Biochemist: Which surface of the target does this minibinder cover? The target is a pentapeptide repeat-containing protein from Streptomyces, and the binder has 64 residues.

Target sequence: MEAAGFYHANLTQASLVSVNLRYADFKTAILRRARCVLADLRGARLVVADLRDTDFTEADLREANLRKADARGAVFRRADLRLADVRGADFSTADLAQARLTGALASDRTRWPAGFDPSSMGVVDTEDPGPEPPPLLQPPGITTQHPPLRSLP

Starting binder sequence: DKEKEKKLKKKLEKLKKEIEKLAKEKGTKKAKQLVKIIKNSIKTSDNVEANINLAEAILKPLQQ

Backbone model:
Amino acid sequence: MEAAGFYHANLTQASLVSVNLRYADFKTAILRRARCVLADLRGARLVVADLRDTDFTEADLREANLRKADARGAVFRRADLRLADVRGADFSTADLAQARLTGALASDRTRWPAGFDPSSMGVVDTEDPGPEPPPLLQPPGITTQHPPLRSLP
Amino acid sequence: DKEKEKKLKKKLEKLKKEIEKLAKEKGTKKAKQLVKIIKNSIKTSDNVEANINLAEAILKPLQQ
């Protein structure tokens, strides 16, 4: 299926309220302060996306790929993250109140808000699968345009 | 500046019309979905610069 392509796009403060974004490609996109309330993001690729302060209230993120995304300050209130891949993502100051996380994949590099217990929410702890392989025609070597990946302590 | 805002609104309308034209030519469900995305953003946000950025991001895959 041909997915909407927002690779590396600047979507700061965009309004995506209630839009259908299934399987959309947001790899390395900037969604800072965007509104994704009630958006359908099933299977969307948000790998290494800047999601700081993004509003995902009641969004459907089932099976979305959030590996290494920066979700600090993002709001996931009542969002559906079941079966999402959140390995290496940073939720350390996110609002996950009433979010559904059953079957979501996390790793020891995934960061959670203080006091949040991911295992009690059904999050599965597993290994980081490594970098997603590029498409054959995708330009290599743009990692310096991404936020630096933080080393684990 | 009223002159800058007026130019940006004209740019957004031009981009929206181009998106609609290309989506009609493609005729795919995905192209129709992209039109709905930009129309919804304009309906739900007065942030003209953000709407332009979204429209440009939508236009790129339609031009392929």

Structural biologist: It mainly covers loops near the target's N-terminus. Binder helix 2 meets target E2, S15, V19, N20 and R35, while helix 3 lies against target F6, Q13 and L16. All the structures and binding outcomes we discuss come from computation, and none from measurement.

Biochemist: What happens with N40→T in binder helix 2?

Structural biologist: Predicted binding is weaker. N40 rests against target V19, whereas the threonine candidate cannot be placed on the target with confidence. Threonine branches at its beta carbon, which tends to suit helices poorly, so that may contribute. The starting sequence remains the working design.

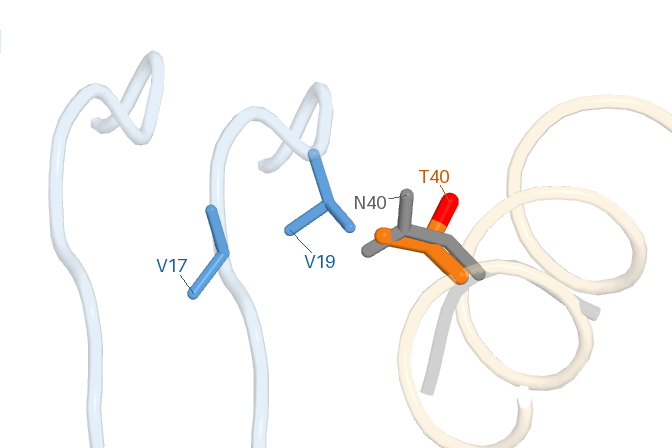
Binder N40→T near target V17 and V19, with the old side chain gray, the new one orange and target residues blue. In every panel, a dashed line is a polar contact in that particular model; some don't hold up in repeat predictions, and the text doesn't count them.

Biochemist: How about A50→V, in helix 3?

Structural biologist: That candidate ranks far lower. Binder A50 sits against target Q13, and with valine there is no dependable bound arrangement. I infer that the helix passes too close to the target here to accommodate valine's extra methyl groups.

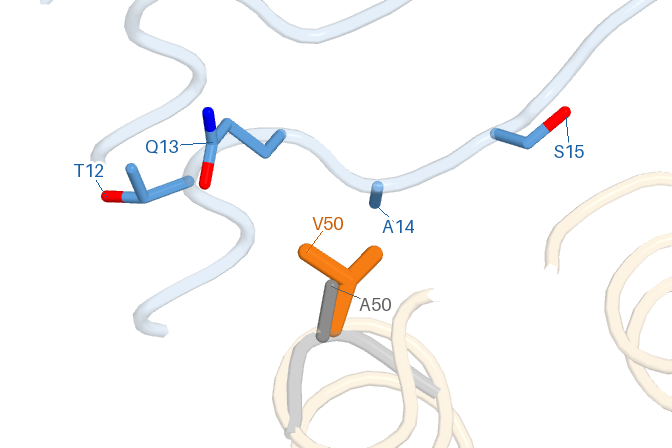
Binder A50→V, laid onto the earlier design's pose, with target T12, Q13, A14 and S15.

Biochemist: And a flexible side chain there, with A50→M?

Structural biologist: It is computed to be strongly unfavorable. Alanine's fit against target Q13 again gives way to an uncertain complex. Methionine is unbranched and comfortable in helices, so size looks like a better explanation than branching for both edits. A50 stays.

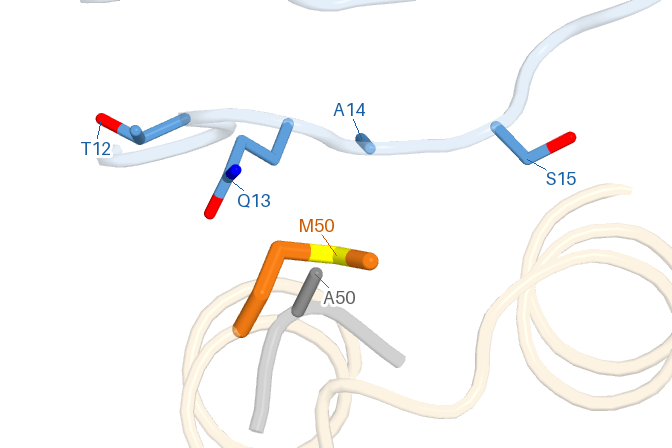
Binder A50→M beside target T12, Q13, A14 and S15.

Biochemist: What does Q33→H do in helix 2?

Structural biologist: It is predicted to boost binding. Binder Q33 hydrogen-bonds to the backbone of target N20. Histidine preserves that bond and also lies against target M1 and N20. Its ring offers both polar nitrogens and a flat face, which plausibly lets it cover more surface while still satisfying the backbone. H33 enters the working design.

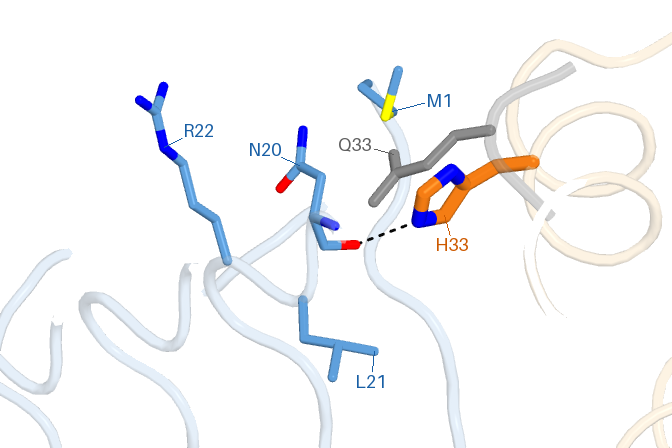
Binder Q33→H with target M1, N20, L21 and R22.

Biochemist: With H33 in place, how does N40→T fare?

Structural biologist: Predicted binding is much weaker. In this working design, binder N40 hydrogen-bonds to the backbone of target V17 as well as touching V19. Threonine's polar group has a shorter reach and might miss that backbone, though the candidate's placement is too uncertain to tell.

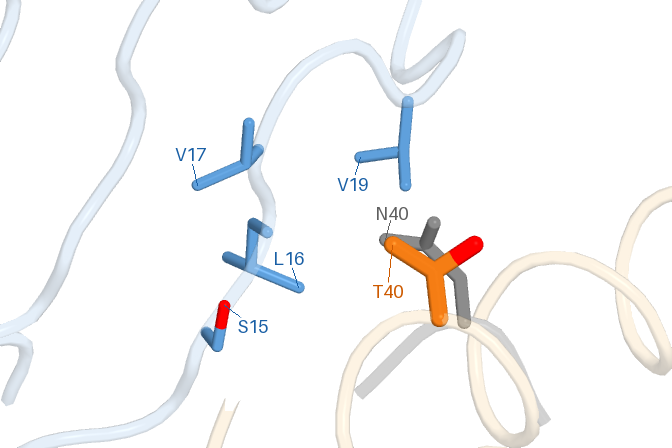
Binder N40→T with target S15, L16, V17 and V19.

Biochemist: What about L54→R in helix 3?

Structural biologist: That is expected to hurt considerably. Binder L54 makes a hydrophobic contact with target L16, and the arginine candidate has no reliable docking position. A long, charged side chain would probably have to shed water on this nonpolar patch with little in return.

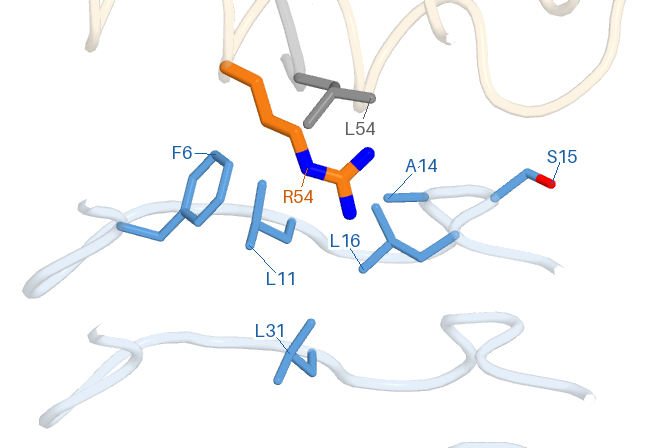
Binder L54→R, superimposed on the earlier design's pose, with target F6, L11, L16 and nearby residues.

Biochemist: How does A50→H compare with the working design?

Structural biologist: It ranks much lower. Where alanine tucks against target Q13, histidine leaves the binding geometry unresolved. Branched, flexible and now polar aromatic replacements all fare similarly, and all are larger than alanine, which strengthens the case for limited room.

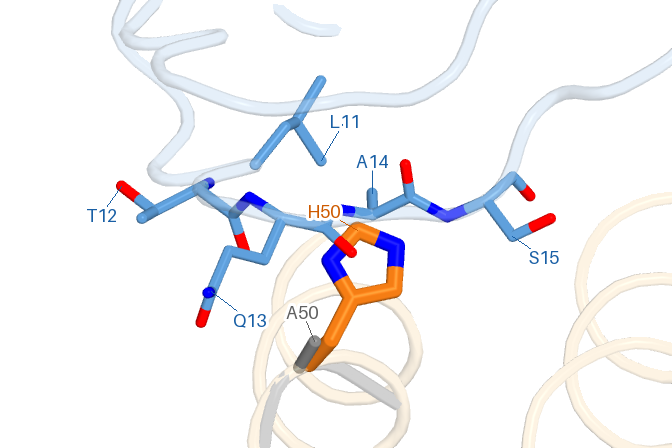
Binder A50→H, laid onto the earlier design's pose, with target L11 through S15.

Biochemist: And A57→K, farther along that helix?

Structural biologist: The edit is predicted to diminish binding sharply. The methyl group of binder A57 lies against target F6, and no convincing complex emerges with lysine. The phenylalanine presumably suits a compact, nonpolar neighbor, although this candidate cannot separate the effect of length from that of charge.

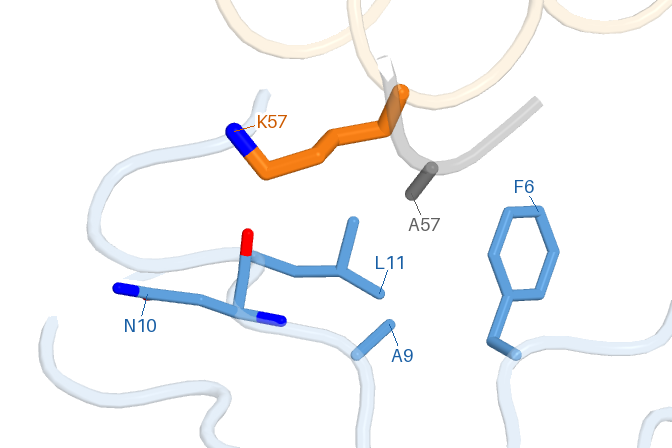
Binder A57→K near target F6, A9, N10 and L11.

Biochemist: What is the prediction for N53→I, also in helix 3?

Structural biologist: It is computed to be highly unfavorable. Binder N53 only grazes target N10, yet isoleucine leaves the whole placement in doubt. Such a light contact does not explain so large an effect. One possibility is that a branched hydrocarbon fits this polar edge less well than an amide.

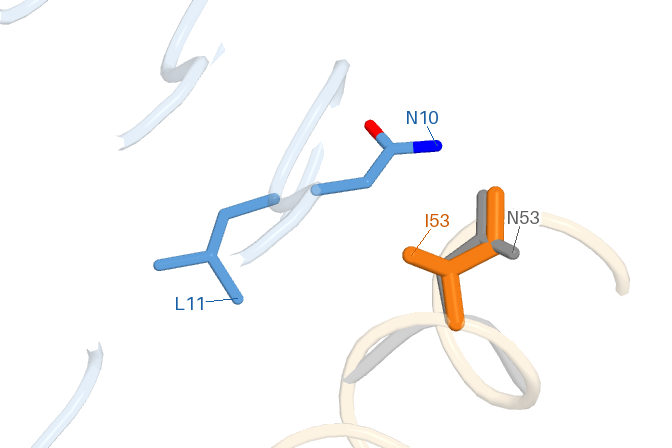
Binder N53→I, overlaid on the earlier design's pose, with target N10 and L11.

Biochemist: Binder position 40 sits beside a target valine. What does N40→I give?

Structural biologist: Far weaker predicted binding. Asparagine both touches target V19 and bonds to the V17 backbone, while the isoleucine candidate has no trustworthy bound structure. Isoleucine's side chain cannot form that hydrogen bond, and it shares threonine's beta branching. Either could matter, and N40 stays.

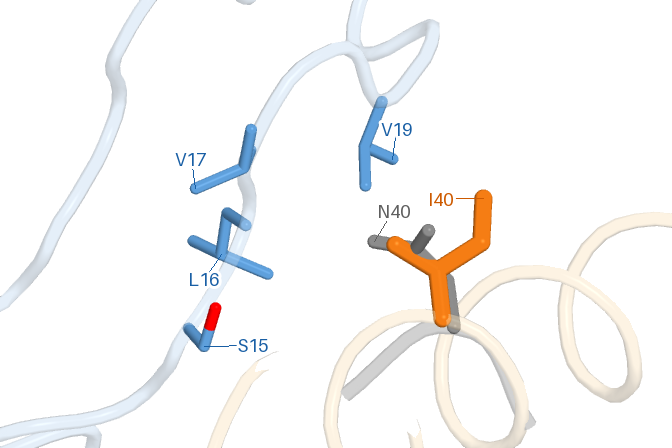
Binder N40→I beside target S15, L16, V17 and V19.

Biochemist: What about I37→L in helix 2?

Structural biologist: This candidate ranks lower. Binder I37 rests on target V19, and leucine reaches target F6 and L21 as well as V19. The contacts alone do not account for the result, but they show that touching more of the target need not improve a design. The working design keeps I37.

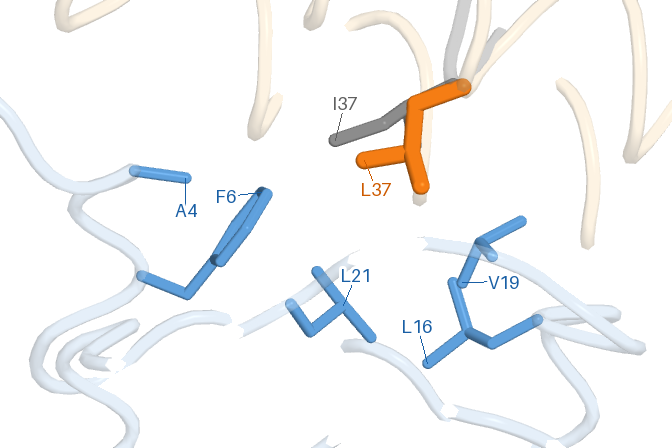
Binder I37→L among target A4, F6, L16, V19 and L21.

Biochemist: How does A50→G fare?

Structural biologist: It is expected to help. Alanine presses against target Q13, whereas glycine only brushes T12, Q13 and A14. Its neighbors change too: binder N53 now settles against target N10 and hydrogen-bonds to the T12 backbone, while binder N47, in the loop, trades its hydrogen bond to target Q13 for a packing contact.

Glycine usually costs some helix stability, but removing the methyl group may let this helix seat more closely. That reading also fits the three larger replacements. G50 joins H33 in the working design.

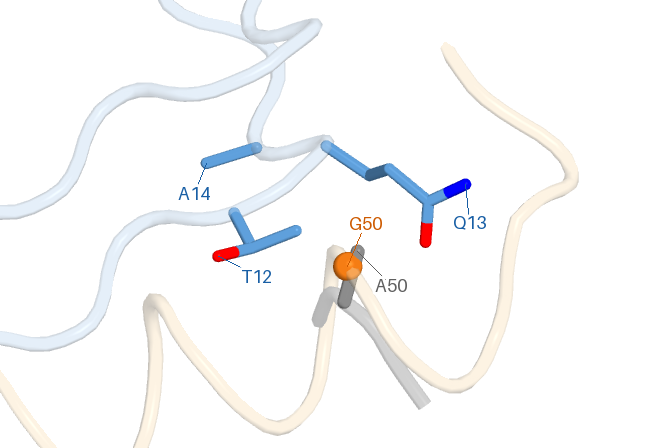
Binder A50→G with target T12, Q13 and A14.

Biochemist: And P61→I, near the binder's C-terminus?

Structural biologist: Predicted binding is substantially weaker. Binder P61, in helix 3, makes only glancing contact with target G5, and the isoleucine candidate cannot be positioned reliably. That contact offers little explanation. Proline's compact ring or its influence on the end of the helix might matter.

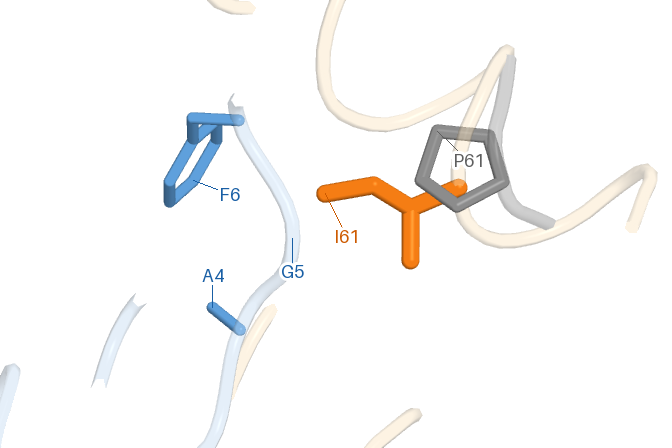
Binder P61→I, laid onto the earlier design's pose, with target A4, G5 and F6.

Biochemist: What does N40→T do now that both H33 and G50 are present?

Structural biologist: It is computed to be unfavorable. This time the contacts can be compared directly: threonine still touches target V19 but lacks asparagine's hydrogen bond to the V17 backbone. That loss probably contributes. However, threonine also ranks lower in the starting design, where the bond is not seen, so side-chain shape may count too.

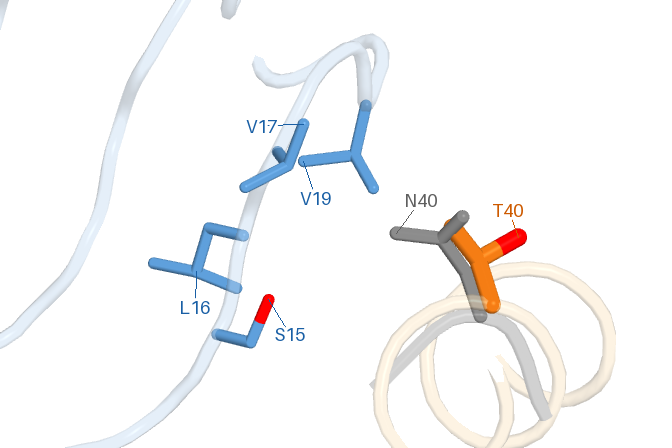
Binder N40→T alongside target S15, L16, V17 and V19.

Biochemist: What about reversing a charge in helix 2, with K39→E?

Structural biologist: That is predicted to boost binding greatly. Neither lysine nor glutamate makes a persistent contact with the target here, and elsewhere binder L54 loses a contact with target L11, so the contacts do not explain the gain.

The binder is rich in lysine, including K36 and K43 about a helical turn to either side. Glutamate might stabilize the helix by replacing repulsion with salt bridges, or act by reducing the overall positive charge. E39 is carried forward with H33 and G50.

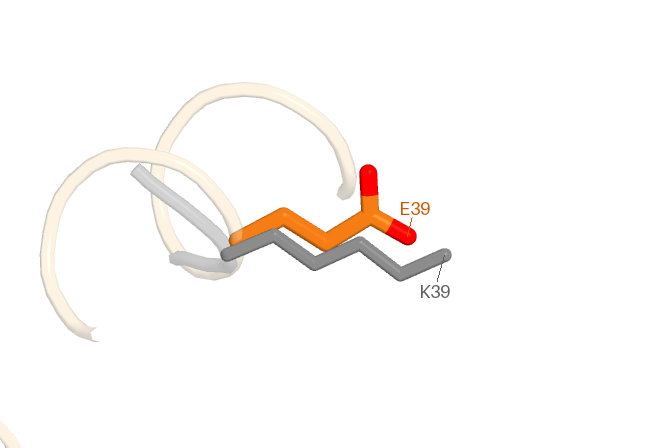
Binder K39→E, with no target residue close enough to be drawn.

Biochemist: And the same reversal elsewhere in that helix, K30→E?

Structural biologist: It is expected to hurt a great deal. Binder K30 lies against target E2, and with glutamate the binder has no well-defined position. The likely reason is that a pairing of opposite charges becomes a repulsion between acids. K30 stays.

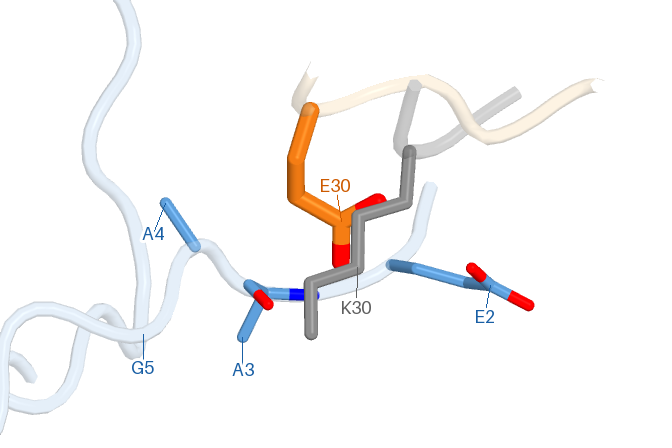
Binder K30→E, superimposed on the earlier design's pose, with target E2, A3, A4 and G5.

Biochemist: Which design comes out best overall?

Structural biologist: The one carrying Q33→H, K39→E and A50→G. It ranks far higher than the starting binder, and its interface is predicted with confidence.

Final binder sequence: DKEKEKKLKKKLEKLKKEIEKLAKEKGTKKAKHLVKIIENSIKTSDNVEGNINLAEAILKPLQQ

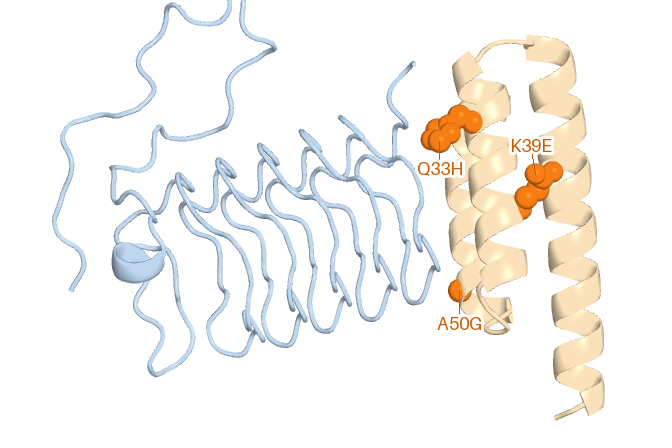
The whole final complex, with the target pale blue, the binder pale orange and the side chains that differ from the start as orange spheres.

Biochemist: So what does this target want from a binder?

Structural biologist: The predictions favor hydrogen bonds to its loop backbone alongside closely fitted nonpolar contacts. On binder helix 2, that means histidine at 33 for target N20, asparagine at 40 for target V17 and V19, and isoleucine at 37 against V19. Binder S41 and T44 bond to target S15, and the T44 backbone bonds to target R35, though no candidate tests those positions. Lysine is favored at binder position 30, beside target E2, and glutamate at 39, away from the interface.

On helix 3, nonpolar binder L54, A57 and I58 cover target F6, with L54 also meeting L16. Glycine is favored at binder position 50, flanked by the loop's N47 against target Q13 and by N53 against target N10 and the T12 backbone.

The predictions argue against bulk at binder position 50, long positive side chains at 54 or 57, and an acid at 30. They also disfavor beta-branched replacements at 40, 53 and 61, and even the conservative exchange of isoleucine for leucine at 37.